Changing a minibinder against a 2Fe-2S ferredoxin

The target was a 2Fe-2S ferredoxin from Pseudomonadota.

Target sequence: MTRIVFRTPQGTDRECEAGIGESLMAVARNHAIHGIEAECGGALSCGTCHVYLTAPASAVLPAPSEAESSMLEVVAAERRSDSRLACQIAITPDLSGLFVEIPATQF

Starting binder: SKRKVIEKYERKLRILKRVFIEVTVKPFVKGELSESEFNFHKAAFEHKAEHLVLNMLRELEALN

This is the structural model for those sequences.
Amino acid sequence: MTRIVFRTPQGTDRECEAGIGESLMAVARNHAIHGIEAECGGALSCGTCHVYLTAPASAVLPAPSEAESSMLEVVAAERRSDSRLACQIAITPDLSGLFVEIPATQF
Amino acid sequence: SKRKVIEKYERKLRILKRVFIEVTVKPFVKGELSESEFNFHKAAFEHKAEHLVLNMLRELEALN
């Protein structure tokens, strides 16, 4: 299991236990974390699961695919260097302590 | 300018369409996605496209 912290748009931090292999988006949905609107079945489809990920835990993630990078160009909130789409991130043990900031808007 | 706003959102819509074709339509045609997965992604695409248009209209109205 992997500990993930979400910061909601309201500034509240929510700590969650995540199963290995779940997407970060599924973790947020399963713990009723507000501010991520898309439900993704593990495929890139939703420019509405935009999150900001904080090093160092985020440093072990592979770079975004070309498709994810393109989708990050059309997210509603500002794209930052730490922007990712939560549906594209699979939970691994190396991500324990990952801090996930949810943007103010997804639309 | 209003022209620049329209051009910005036209670009964003082209990107969104391109990604939808590459990651959803083409895999579906190849049999790599179920009909249920395709319909889910199509709905997500439609919703995002709608909001890009709504945001464009809001920006245009702000320029009046």

All structures and binding outcomes described here were computed, and none was measured.

The first mutant carried R18K, which, per the model, probably left recognition of the target intact. R18, on the binder's first helix, had only grazed the target's S70, and lysine found no lasting partner. The starting design remained the template, the best design so far on which each new mutant was built.

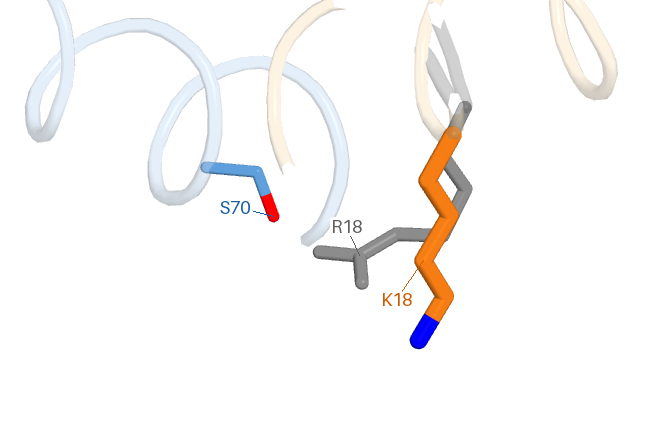
R18K beside the target's S70, with the old side chain in gray, the new one in orange and target residues in blue. Here and below, any dashes link polar atoms that lie close in one sampled model; some don't hold up in repeat predictions, and the text doesn't count them.

Judged against the template, the L16F mutant's predicted hold was neither firmer nor looser. L16, also on the first helix, had rested on the target's M71, while phenylalanine reached S45, C46 and V74 as well. The binder's K48 stopped packing on V74 and gained a hydrogen bond to the backbone of the target's Q106. The wider footprint brought no clear benefit, and the change was set aside.

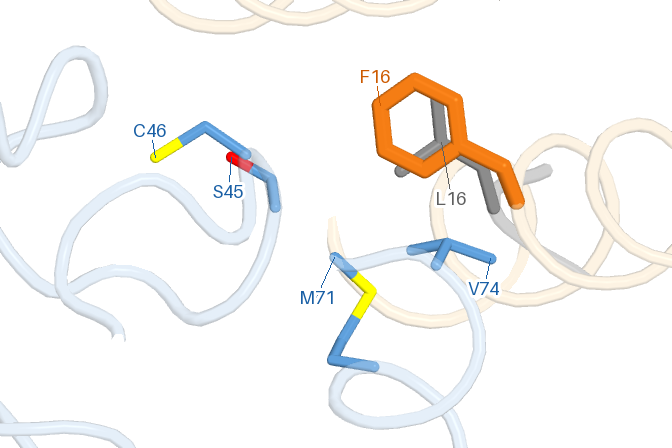
L16F with the target's S45, C46, M71 and V74.

Engineered into the second helix, H41I greatly tightened predicted binding. Both histidine and isoleucine lay against A43 in a target loop, but a nonpolar side chain may have suited that methyl group better than a polar ring did. Nearby, the binder's T24 gained a hydrogen bond to the target's S45, and its K48 settled against C46. This mutant became the template.

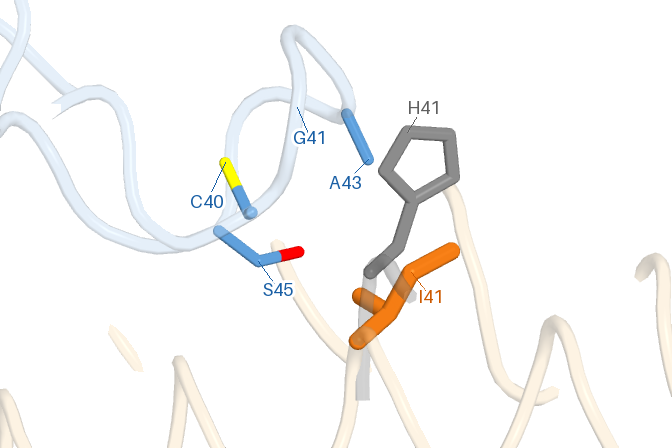
H41I with the target's C40, G41, A43 and S45.

Under I15L, the modelled interface became much weaker. I15, on the first helix, had fitted against S70, E73 and V74 on a target helix, and with leucine the model could not place the binder with confidence. The two residues differ only in where they branch, so shape presumably mattered as well as hydrophobicity. The template kept I15.

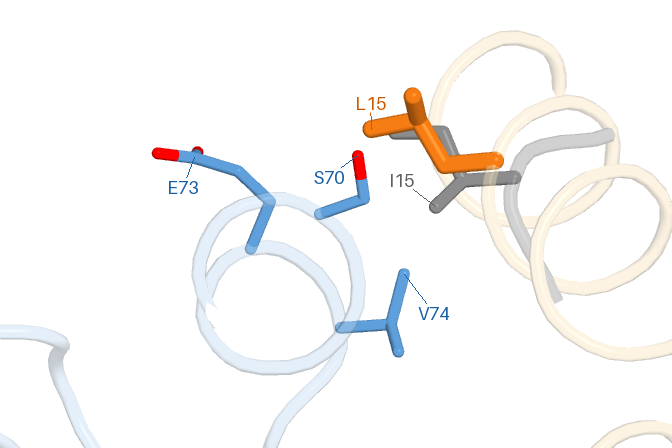
I15L with the target's S70, E73 and V74.

The L16D mutant was expected to bind far less tightly than the template. Leucine had covered the target's M71, whereas the aspartate version had no reliable binding arrangement. Pressing a charge against methionine would cost aspartate its water without offering a partner in return, a likely reason for the loss. The change was dropped.

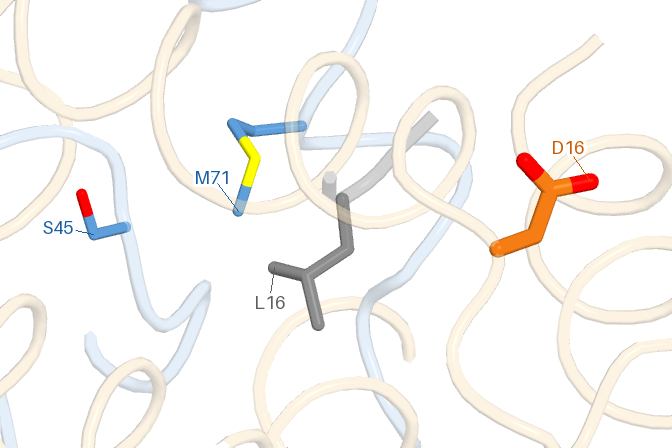
L16D laid onto the earlier design's pose, with the target's S45 and M71.

Per the model, A44L probably impaired recognition severely. A44, on the second helix, had sat against the target's E39 and C40, and the leucine mutant could not be docked with any certainty. The helix may have run too close to the target loop to admit a larger side chain. Alanine stayed.

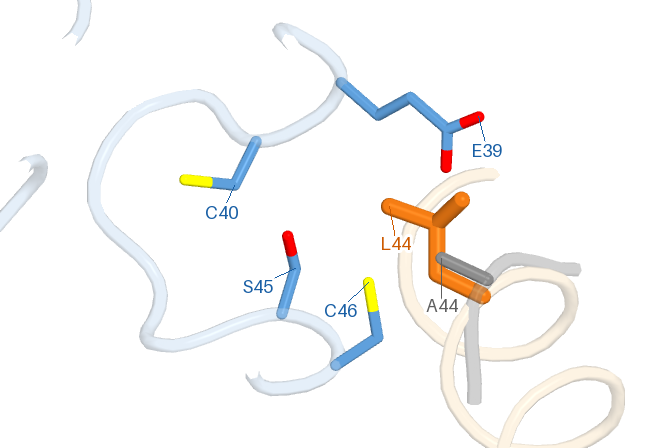
A44L with the target's E39, C40, S45 and C46.

L16F was then tried on the template containing I41, and its predicted hold was firmer. As before, the ring extended leucine's contact with M71 to the target's S45, C46 and V74, and the binder's K48 traded packing on V74 for a hydrogen bond to the Q106 backbone. The binder's V23 also regained contact with the target's L44. Since the same change had been neutral earlier, I41 may have seated the binder so that the ring could be useful. The template now carried H41I and L16F.

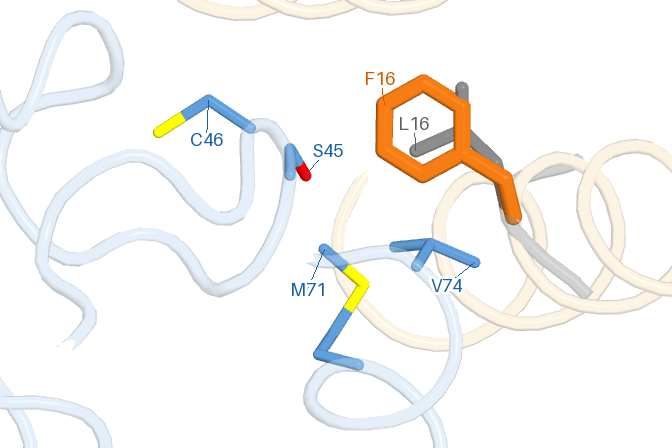
L16F in the I41 background, with the target's S45, C46, M71 and V74.

Introducing H47R on the second helix loosened predicted binding. Histidine had hydrogen-bonded to the target's E39 while packing against both E39 and F107. Arginine made a salt bridge with E39 but gave up the packing, and the binder also lost its V23 contact with L44 and its K48 bond to Q106. A compact ring serving both neighbors seemed worth more than a charge pair, and H47 was retained.

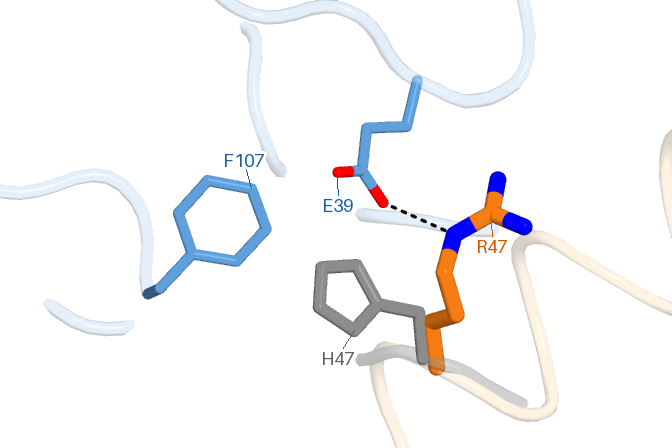
H47R with the target's E39 and F107.

With N55Y, the computed interface became much weaker. N55, further along the second helix, had only brushed the target's A76 and F107. Tyrosine packed against both, but the binder's I15 lost touch with the target's V74. The bulky ring may have nudged the binder out of position, though the contacts hardly explained so large a drop. The template was unchanged.

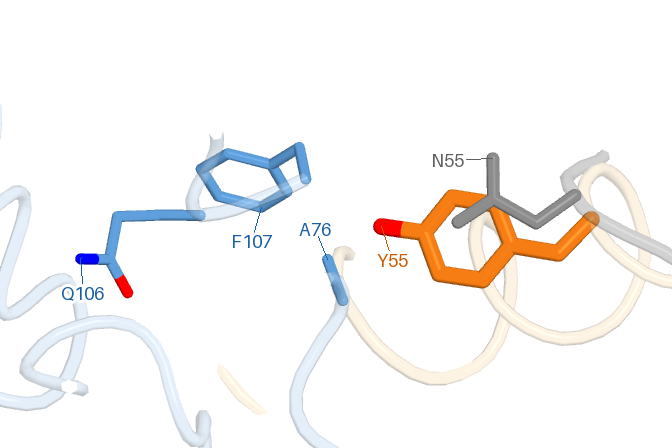
N55Y with the target's A76, Q106 and F107.

The F45T mutant was expected to bind less tightly than the template. At this position on the binder's second helix, phenylalanine and threonine alike made only glancing contact with the target's S45. The contacts offered no explanation, and the change was not kept.

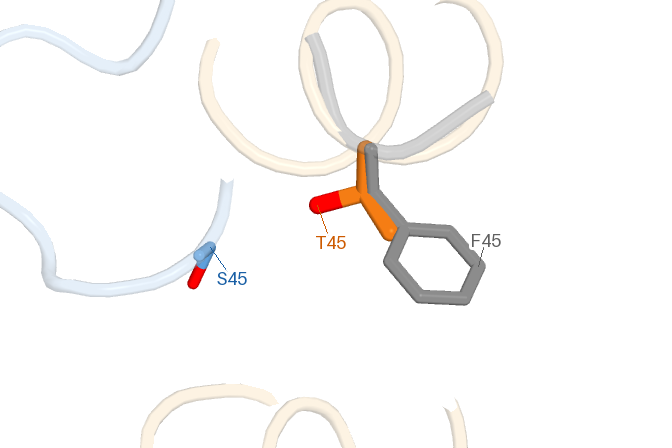
F45T with the target's S45.

According to the model, V23T probably impaired recognition. V23, on the first helix, had packed on the target's L44, while threonine merely skimmed A43, L44, S45 and A67. Threonine is about the size of valine but has a hydroxyl in place of a methyl, which suggested that this spot needed a nonpolar surface. Valine stayed.

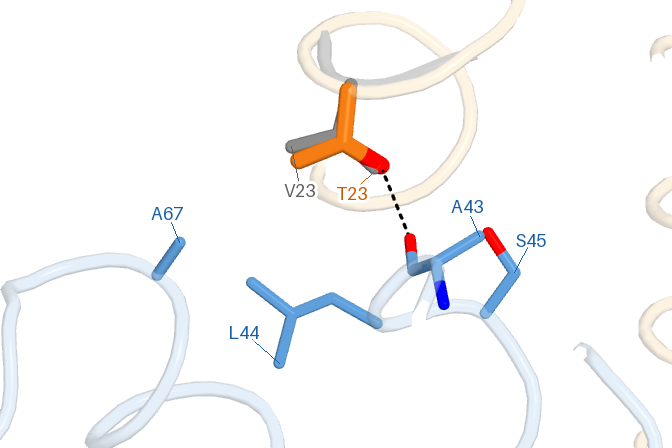
V23T with the target's A43, L44, S45 and A67.

Compared with the template, the K48V mutant's predicted hold was far looser. K48 had reached from the second helix to pack on the target's C46 and hydrogen-bond to the Q106 backbone. With valine, no trustworthy complex emerged. Lysine offers a long hydrocarbon stem tipped with a hydrogen-bond donor, and valine probably lacked the reach as well as the donor. K48 was kept.

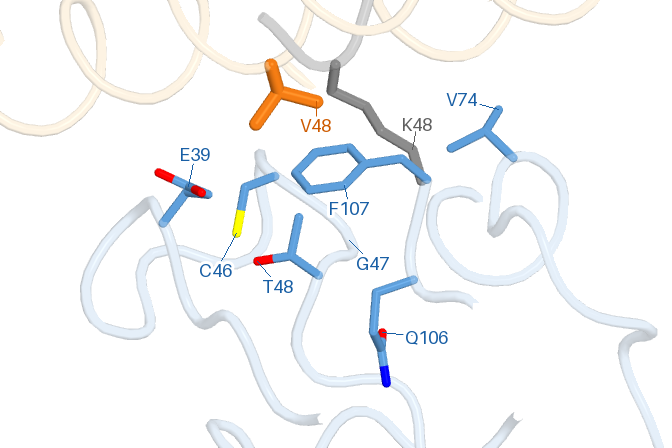
K48V with the target's E39, C46, G47, T48, V74, Q106 and F107.

Built into the template, F45H tightened predicted binding. Where phenylalanine had scarcely met the target's S45, histidine hydrogen-bonded to its backbone. The binder's K48 also gained a bond to the backbone of the target's G47 and packed on F107. Threonine had not helped here, so polarity apparently had to come with the right length and geometry. F45H joined H41I and L16F in the template.

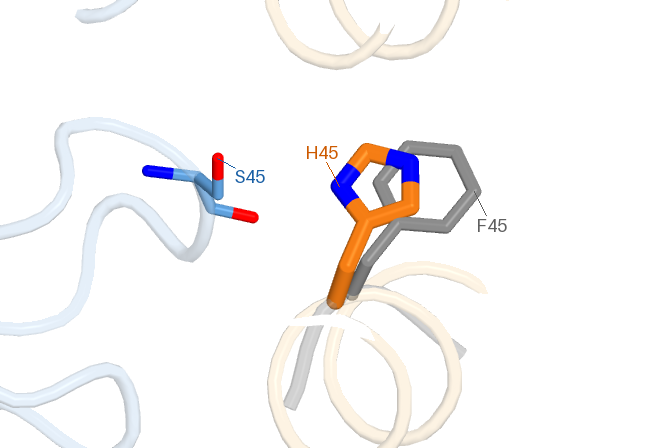
The binder's F45H change with the target's S45.

Under F16Y, the modelled interface became weaker. Tyrosine kept phenylalanine's packing on the target's S45, C46, M71 and V74 and added a hydrogen bond to the S45 backbone. However, the binder's K48 lost its contact with C46 and its bond to Q106, while gaining a bond to the V74 backbone. The hydroxyl may have disturbed the lysine more than its own bond was worth. F16 remained.

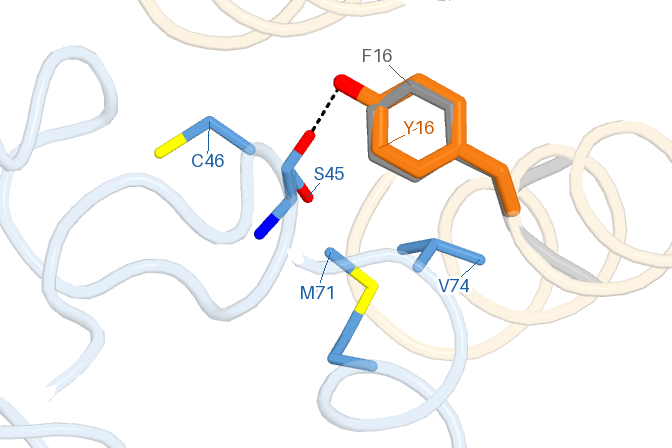
F16Y with the target's S45, C46, M71 and V74.

The H45A mutant was predicted to bind less tightly than the template. Alanine could not replace histidine's bond to the backbone of the target's S45. The binder's F16 also lost contact with C46, its V23 came away from L44, and its K48 gave up the G47 bond and engaged V74. This suggested that histidine had contributed something beyond the removal of phenylalanine, and it was retained.

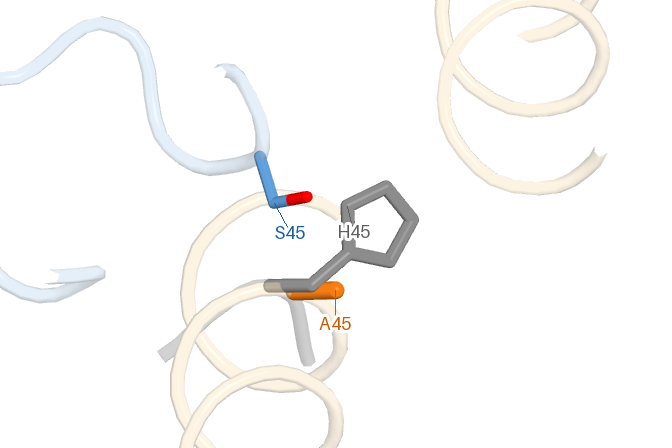
H45A with the target's S45.

Per the model, A44R probably did severe harm to recognition. Arginine packed on the target's E39 and C40, as alanine had, and added a salt bridge to E39. But the binder lost H47's hydrogen bond to E39, H45's bond to the S45 backbone and F16's packing on S45. As with leucine, crowding seemed the likely cause, and arginine may also have competed with H47. A44 stayed.

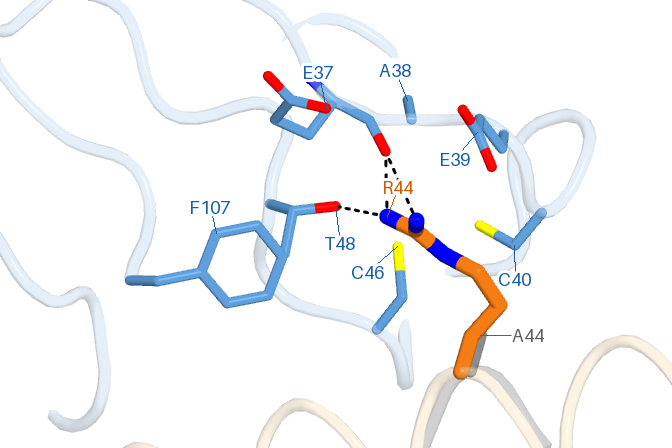
A44R with the target's E37, A38, E39, C40, C46, T48 and F107.

The best design overall combined L16F, H41I and F45H. It had a confidently modelled interface and was predicted to bind far better than the starting design.

Final binder: SKRKVIEKYERKLRIFKRVFIEVTVKPFVKGELSESEFNFIKAAHEHKAEHLVLNMLRELEALN

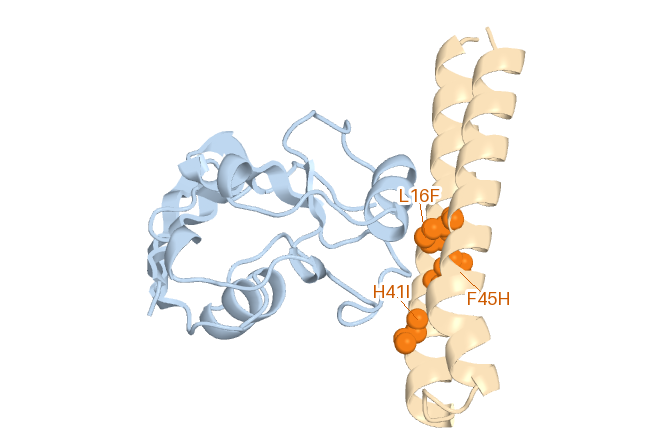
The final complex, with the target in pale blue, the binder in pale orange and the side chains that differ from the start as orange spheres.

On the binder's first helix, the predictions favored nonpolar side chains of particular shapes: isoleucine at 15 against the target's S70, E73 and V74, phenylalanine at 16 spanning S45, C46, M71 and V74, and valine at 23 on L44. The binder's K12, V19 and T24 also contacted the target, as did F40 and H51 on the second helix, but none was varied.

On the second helix, the predictions favored isoleucine at 41 over the target's A43, a small residue at 44 against E39 and C40, histidine at 45 to reach the S45 backbone, and histidine at 47 for E39 and F107. Lysine at 48 supplied both packing and hydrogen bonds to the target's backbone.

The predictions disfavored leucine at 15, polar groups at 16 and 23, bulk at 44 and 55, and short side chains at 45 and 48. New salt bridges to the target's E39 did not help, and added contacts were a poor trade in the model when they displaced those the binder already made.